# A minibinder at the surface of Ycf34

Target, the bacterial iron-sulfur protein Ycf34: MCICVDCRWVDRCQAYHAVERQHGVDHLSDVPDFEPRSPRIHVSVMDLPGGGAGIEWDVRACSSFTPDPGRWGRLRPGQAVPD

Starting design, a 94-residue minibinder: HSRERKRRKIEAMMELLRKRIEGGGGAEDFKALLDILEKIKAAFDADDERRLRKILLENMDEISKIGDRIPASDYDVLREFLAVLADIFGLEIH

Predicted structure:
Amino acid sequence: MCICVDCRWVDRCQAYHAVERQHGVDHLSDVPDFEPRSPRIHVSVMDLPGGGAGIEWDVRACSSFTPDPGRWGRLRPGQAVPD
Amino acid sequence: HSRERKRRKIEAMMELLRKRIEGGGGAEDFKALLDILEKIKAAFDADDERRLRKILLENMDEISKIGDRIPASDYDVLREFLAVLADIFGLEIH
């Protein structure tokens, strides 16, 4: 769960762009130009069926977070907000 | 000194990876983790927090892909690698 979907910077943020890549989610922008100062990154590690360790990366807090609730959905109307 | 302790952890993890690479199994993935740590070590020694953060962001996808394919016999190496990153970057691991 990434707080970035409700952040005004979501379509420009370099940290969220990296999260999009890791989760296999389409990028909001190909050229993110915003460098967040202190994204608080959370990593989840789980055993995968058949072997391997599933590693997921999320931003759970950020000193540059600027609330814009629902911003992701306004940028992609009709699409489900990524987890 | 906390900084010196962290430097020693990075160096120890790099040495562990070098030994596993010499052992043969999974060498390409361990070389990739070692390359990431070499970049981290250089940025850490330069006290370059912005560069450290960029290295993490640039490589989190590759780290996850390595995890997807790592055999159970190497989980200890992967978890130690992640523990070192958590210490450097203040990550939460579950």
């Amino acid at each position: 769960m990434c707080i970035c979907v409700d952040c005004r910077w979501v379509d420009r943020c370099q940290a969220y762009h990296a999260v999009e890549r890791q989760h296999g989610v389409d990028h909001l922008s190909d050229v993110p130009d915003f460098e967040p100062r202190s994204p608080r990154i959370h990593v989840s590690v789980m055993d995968l069926p058949g072997g391997g360790a599933g590693i997921e990366w999320d931003v759970r807090a950020c000193s540059s977070f600027t609330p814009d609730p629902g911003r992701w959905g306004r940028l992609r109307p009709g699409q489900a907000v990524p987890d | 000194h906390s900084r010196e302790r962290k430097r020693r952890k990075i160096e120890a993890m790099m040495e562990l990876l070098r030994k596993r690479i010499e052992g043969g199994g999974g060498a390409e993935d361990f070389k990739a983790l070692l390359d990431i740590l070499e970049k981290i070590k250089a940025a850490f020694d330069a006290d370059d927090e912005r560069r450290l953060r960029k290295i993490l962001l640039e490589n989190m996808d590759e780290i996850s892909k390595i995890g997807d394919r790592i055999p159970a016999s190497d989980y200890d190496v992967l978890r130690e690698f992640l523990a070192v990153l958590a210490d450097i970057f203040g990550l939460e691991i579950h």

The target offered a helical patch (A15, A18, R21, Q22), a loop bearing E35, and strands presenting I41 through V45, I55 and W57, with G52 and A53 near their turn. The binder met these with its third and fourth helices and a terminal strand. All structures and binding effects here were computed, not measured.

Mutations always name binder residues. Each mutant was built on and compared with the working design, the best one so far.

## The charged rim and helix 3

R50E+K54R+R79I altered two salt-bridge partners of the target's E35, and an arginine resting on target V45. The predicted effect on binding was unfavorable. R54 kept its bridge, but E50 put like charges together and I79 hardly reached V45; either could have contributed.

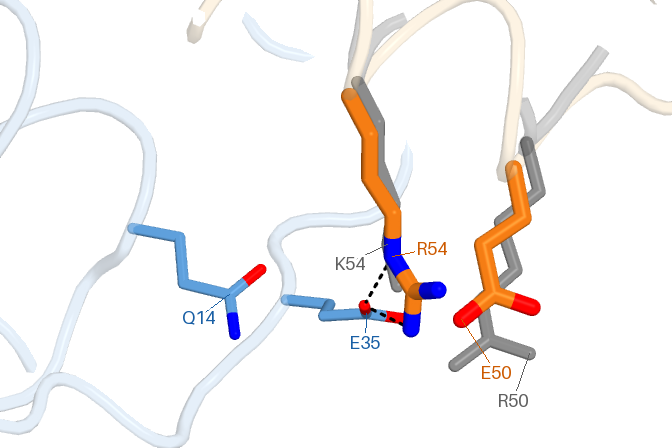
R50E and K54R near target Q14 and E35, with old side chains gray, new ones orange and target residues blue. Throughout, dashed lines are the polar contacts of just the one model drawn; the text counts only contacts that most of the models share.

S64L replaced a serine that touched target Q22 and I55 and hydrogen-bonded to W57 and the I55 backbone. The modelled grip loosened sharply. No reliable pose emerged, plausibly because leucine was bulkier and lacked the hydroxyl those bonds needed.

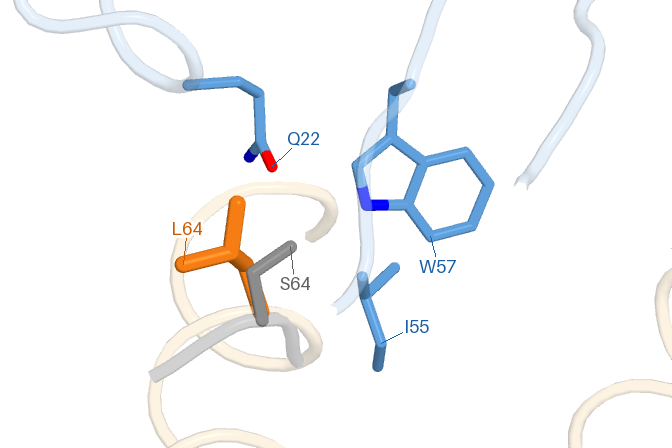
S64L beside target Q22, I55 and W57.

## The terminal strand and neighboring helices

D61N+E92S changed an aspartate lying against target R21 and Q22, and a glutamate that touched H42 and paired backbones with V43. This form was predicted to grip more tightly and became the working design. N61 kept the same neighbors, while S92 added hydrogen bonds to target H42 and the I41 backbone, suggesting better strand pairing.

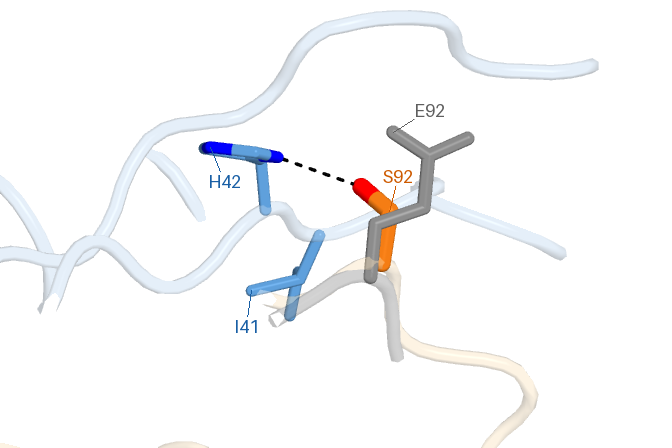
E92S beside target I41 and H42.

L91M+S92E+I93F replaced a leucine on target I41, the newly bonded serine, and an isoleucine that only grazed the target strand. The computed verdict was a probable loss in affinity. M91 reached target W57 and F93 covered V43 and V45, but the extra packing apparently could not offset losing the serine's bonds to I41 and H42.

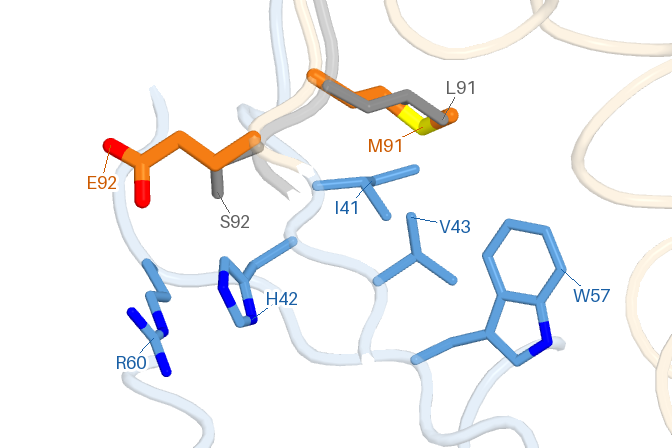
S92E and L91M among target I41, H42, V43, W57 and R60.

H94N changed the last residue, whose backbone paired with target V43 and V45. It seemed to enhance predicted affinity and was carried forward. Asparagine packed against and hydrogen-bonded to target H42, and the binder's L91, S92 and I93 each gained a contact. The compact amide probably helped seat the whole strand.

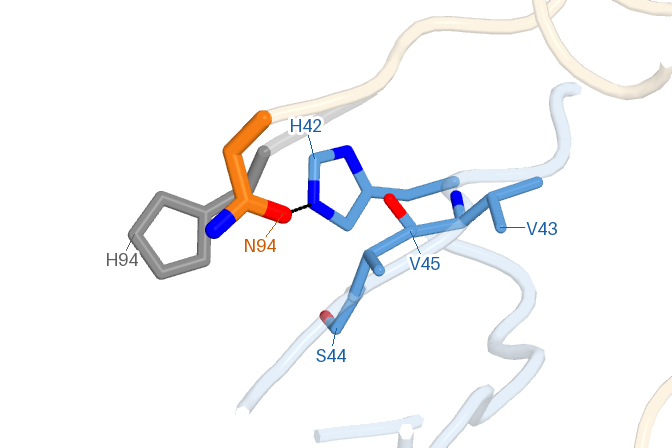
H94N alongside target H42, V43, S44 and V45.

K54R+G67N replaced a lysine bridging to target E35 and a glycine whose backbone bonded to A53. The calculated effect was strongly unfavorable. R54 scarcely met E35. N67 reached target I55, but the binder's M60, S64 and Y75 each lost a hydrogen bond, as though the added side chain had displaced the helices.

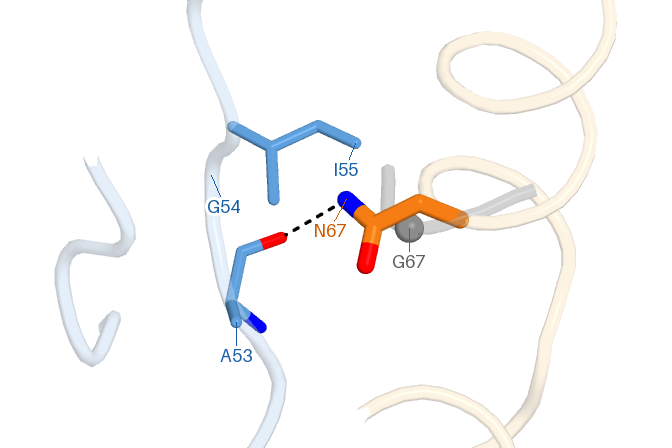
G67N near target A53, G54 and I55.

## Helix 4 and the target's hairpin

N61D+Y75I+L78A restored the aspartate by target R21 and Q22, replaced a tyrosine bonded to the G52 backbone, and shortened a leucine on I55. The predicted grip tightened, making this the working design. I75 still touched G52, while A78 made no lasting contact. The binder's I70 now packed on and backbone-bonded to G52, and its R79 formed a salt bridge with target D47. Smaller side chains may have let these surfaces settle together, though no mutation was tested alone.

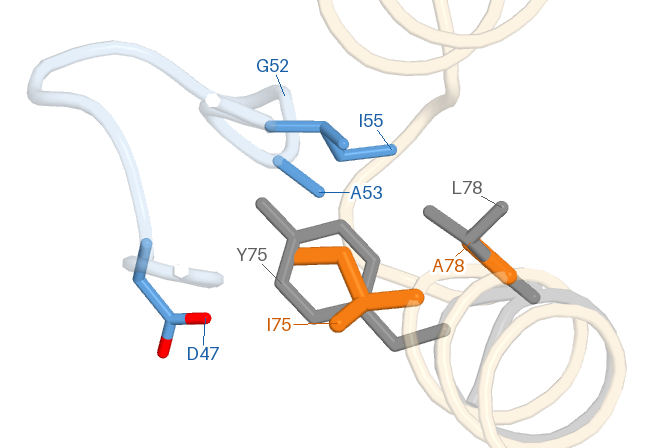
Y75I and L78A near target D47, G52, A53 and I55.

L82P+S92A changed a leucine touching target V43, V45, I55 and W57, and the serine bonded to I41 and H42. This form was expected to grip far less tightly. P82 retained only V45 and I55, and A92 lost both those bonds. Proline, lacking a backbone NH, may also have strained helix 4.

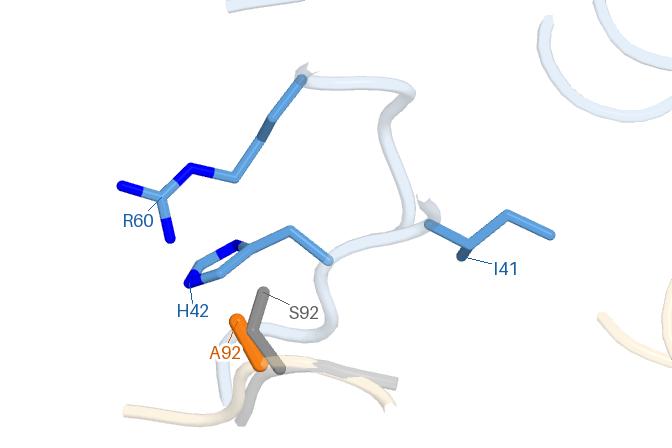
S92A near target I41, H42 and R60.

## Around H42 and the hydrophobic face

N94Q lengthened the amide bonded to target H42. The modelling pointed to a loss in affinity. Backbone pairing with target V43 and V45 survived, but the H42 contacts vanished, suggesting that one extra methylene put the amide out of register.

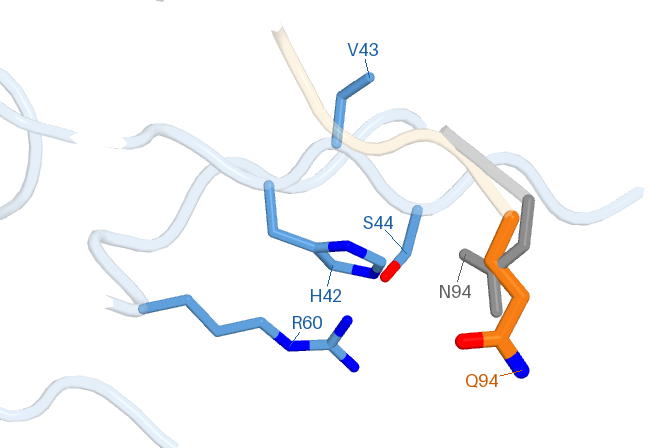
N94Q with target H42, V43, S44 and R60.

R53W+S92H replaced an arginine on target P39 and the serine bonded to H42. It appeared to diminish computed affinity. W53 still touched P39 and H92 kept the strand pairing, but the hydrogen bonds to H42 disappeared. The binder's L82 also left target V43 and V45, so the larger residues may have shifted the fit.

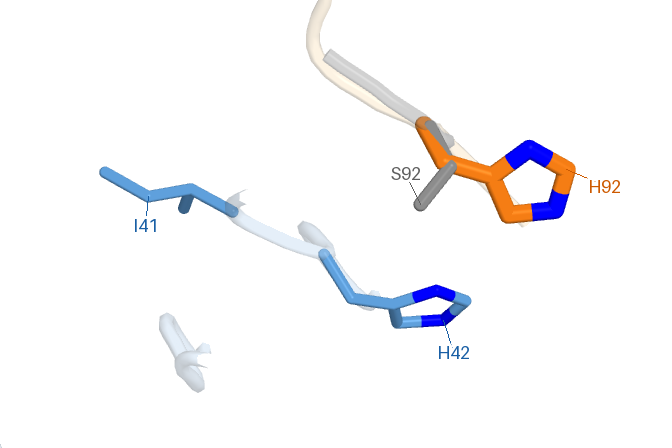
S92H beside target I41 and H42.

L56F+I70V changed a leucine on target W57 and the isoleucine against G52. The predicted effect was markedly unfavorable. V70 kept its backbone bond but lost its packing. F56 reached target I41 while the binder's M60 lost I41 and A18, hinting that the ring crowded its neighbor.

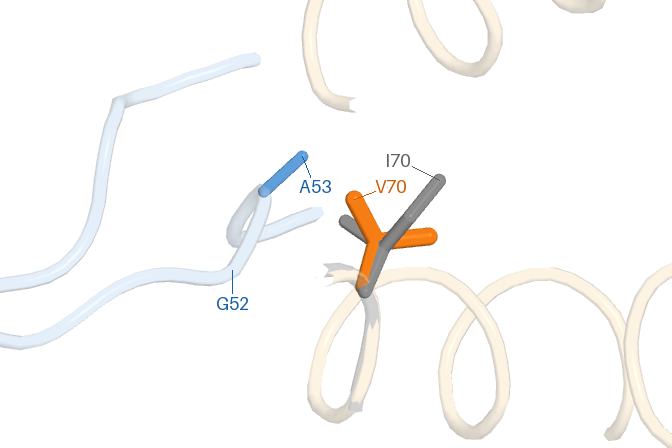
I70V near target G52 and A53.

L57T+R79E replaced a leucine on target A15 and A18, and the arginine touching V45 and bridging to D47. The computed grip loosened greatly. The complex could not be placed with confidence; reduced hydrophobic cover and repulsion from D47 were both plausible causes.

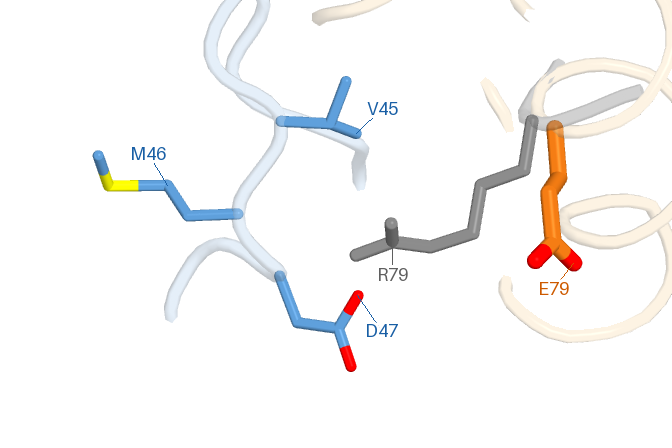
R79E, overlaid on the working design's pose, near target V45, M46 and D47.

## The R21–Q22 patch and the strand edge

D61I+I63V changed the aspartate against target R21 and Q22 and an isoleucine on W57. This form was predicted to hold much less tightly. V63 still met W57, but I61 lost Q22 and the binder's S64 stopped packing on I55. A nonpolar side chain probably suited this polar patch poorly.

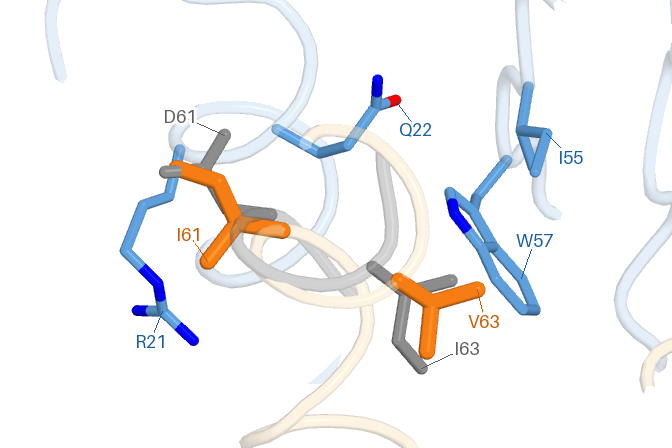
D61I and I63V with target R21, Q22, I55 and W57.

D61Y+L91E+S92H altered that aspartate again, with the leucine on target I41 and the serine paired to I41 and V43. The calculations indicated a large loss in affinity. E91 gained a salt bridge to target R40, but Y61 lost Q22, H92 lost its strand pairing, and the binder's S64 left I55. One new ion pair apparently could not compensate.

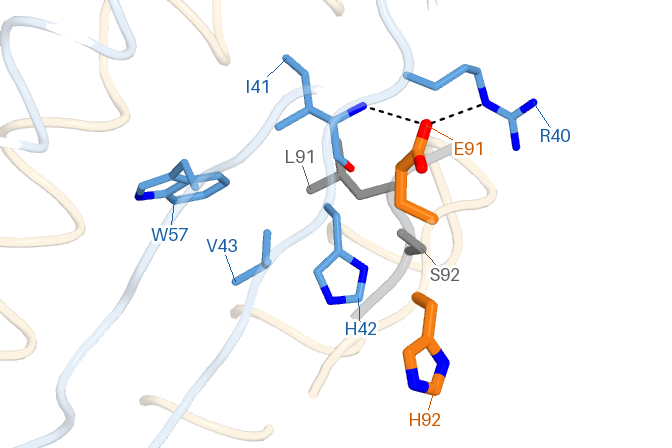
S92H and L91E among target R40, I41, H42, V43 and W57.

R53I+D61S+N94H changed residues touching target P39, the R21–Q22 pair and H42, respectively. It seemed to diminish predicted affinity severely. I53 and S61 kept their neighbors, but neither H94 nor the binder's S92 side chain bonded to H42. This fitted the earlier preference for asparagine, although the contacts did not explain the size of the drop.

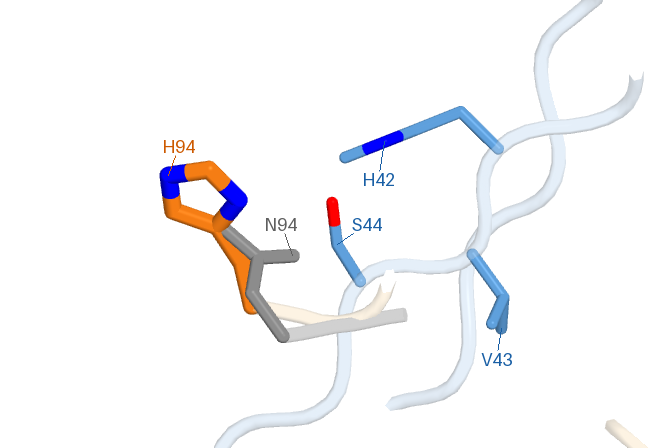
N94H beside target H42, V43 and S44.

D68G+R79F+N94H replaced an aspartate skimming the target's hairpin, the arginine bridging to D47, and the asparagine bonded to H42. The modelled effect was heavily unfavorable. No dependable pose was found. Two polar interactions were presumably forfeited, and glycine may have destabilized helix 3.

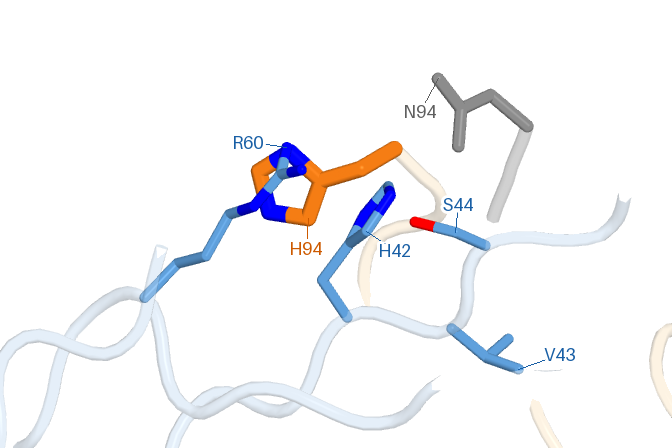
N94H, overlaid on the working design's pose, near target H42, V43, S44 and R60.

L57A+D61Q+I75D changed residues resting on target A15 and A18, on R21 and Q22, and on G52. The expected grip loosened drastically. The binder's position was left uncertain, perhaps because two hydrophobic contacts gave way to a small methyl group and a charge.

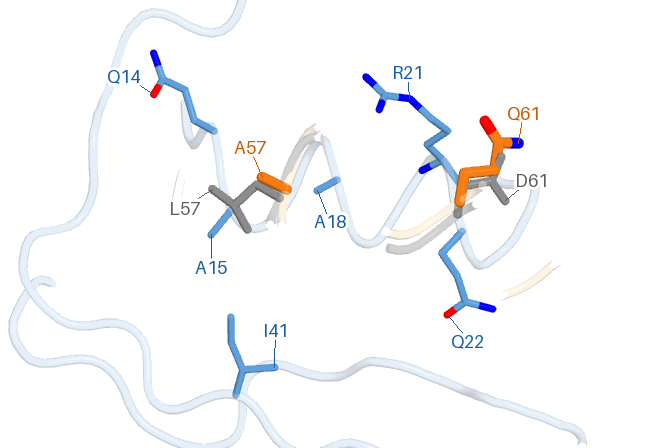
L57A and D61Q, overlaid on the working design's pose, near target Q14, A15, A18, R21, Q22 and I41.

D61R+I93L reversed the charge beside target R21 and Q22 and reshaped the isoleucine on V43 and V45. This form was predicted to grip less tightly. R61 kept both neighbors, but L93 lost V45. Likely liabilities were the positive charge near R21 and the loss of a strand-favoring, β-branched side chain.

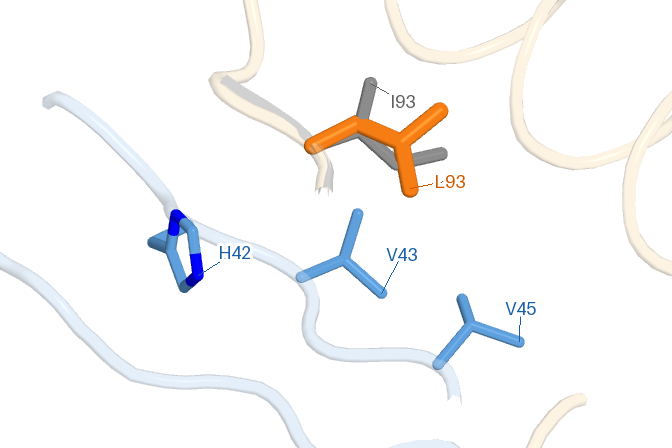
I93L alongside target H42, V43 and V45.

## The interface as a whole

The best design overall carried Y75I+L78A+E92S+H94N, with position 61 back at aspartate. It was predicted to bind far better than the starting design, in a confidently modelled pose.

Final sequence: HSRERKRRKIEAMMELLRKRIEGGGGAEDFKALLDILEKIKAAFDADDERRLRKILLENMDEISKIGDRIPASDIDVAREFLAVLADIFGLSIN

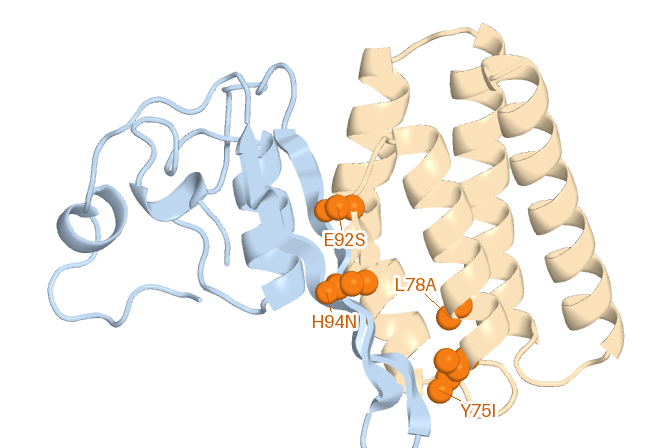
The final complex, with the target pale blue, the binder pale orange and side chains differing from the start as orange spheres.

The predictions favored a binder strand paired with target I41, V43 and V45, with short polar side chains, S92 and N94, hydrogen-bonding to H42. They also favored aliphatic cover: the binder's L56, M60, I63 and L82 around target W57, L57 on A15 and A18, and I93 on V43 and V45.

Close approaches appeared to need small binder residues, notably S64 with its hydroxyl and G67. At the hairpin, the binder's I70 and I75 lay against target G52, accompanied by the small A78. Around the rim, the favored design set R50 by target E35, R79 by D47, and D61 by R21, where asparagine also appeared tolerable.

The predictions argued against leucine at binder position 64 and glutamine or histidine at 94. Less certainly, since those mutations came in combinations, they discouraged bulk at 67 or 92, proline in helix 4, smaller residues at 57, and like charges facing the target's charged residues.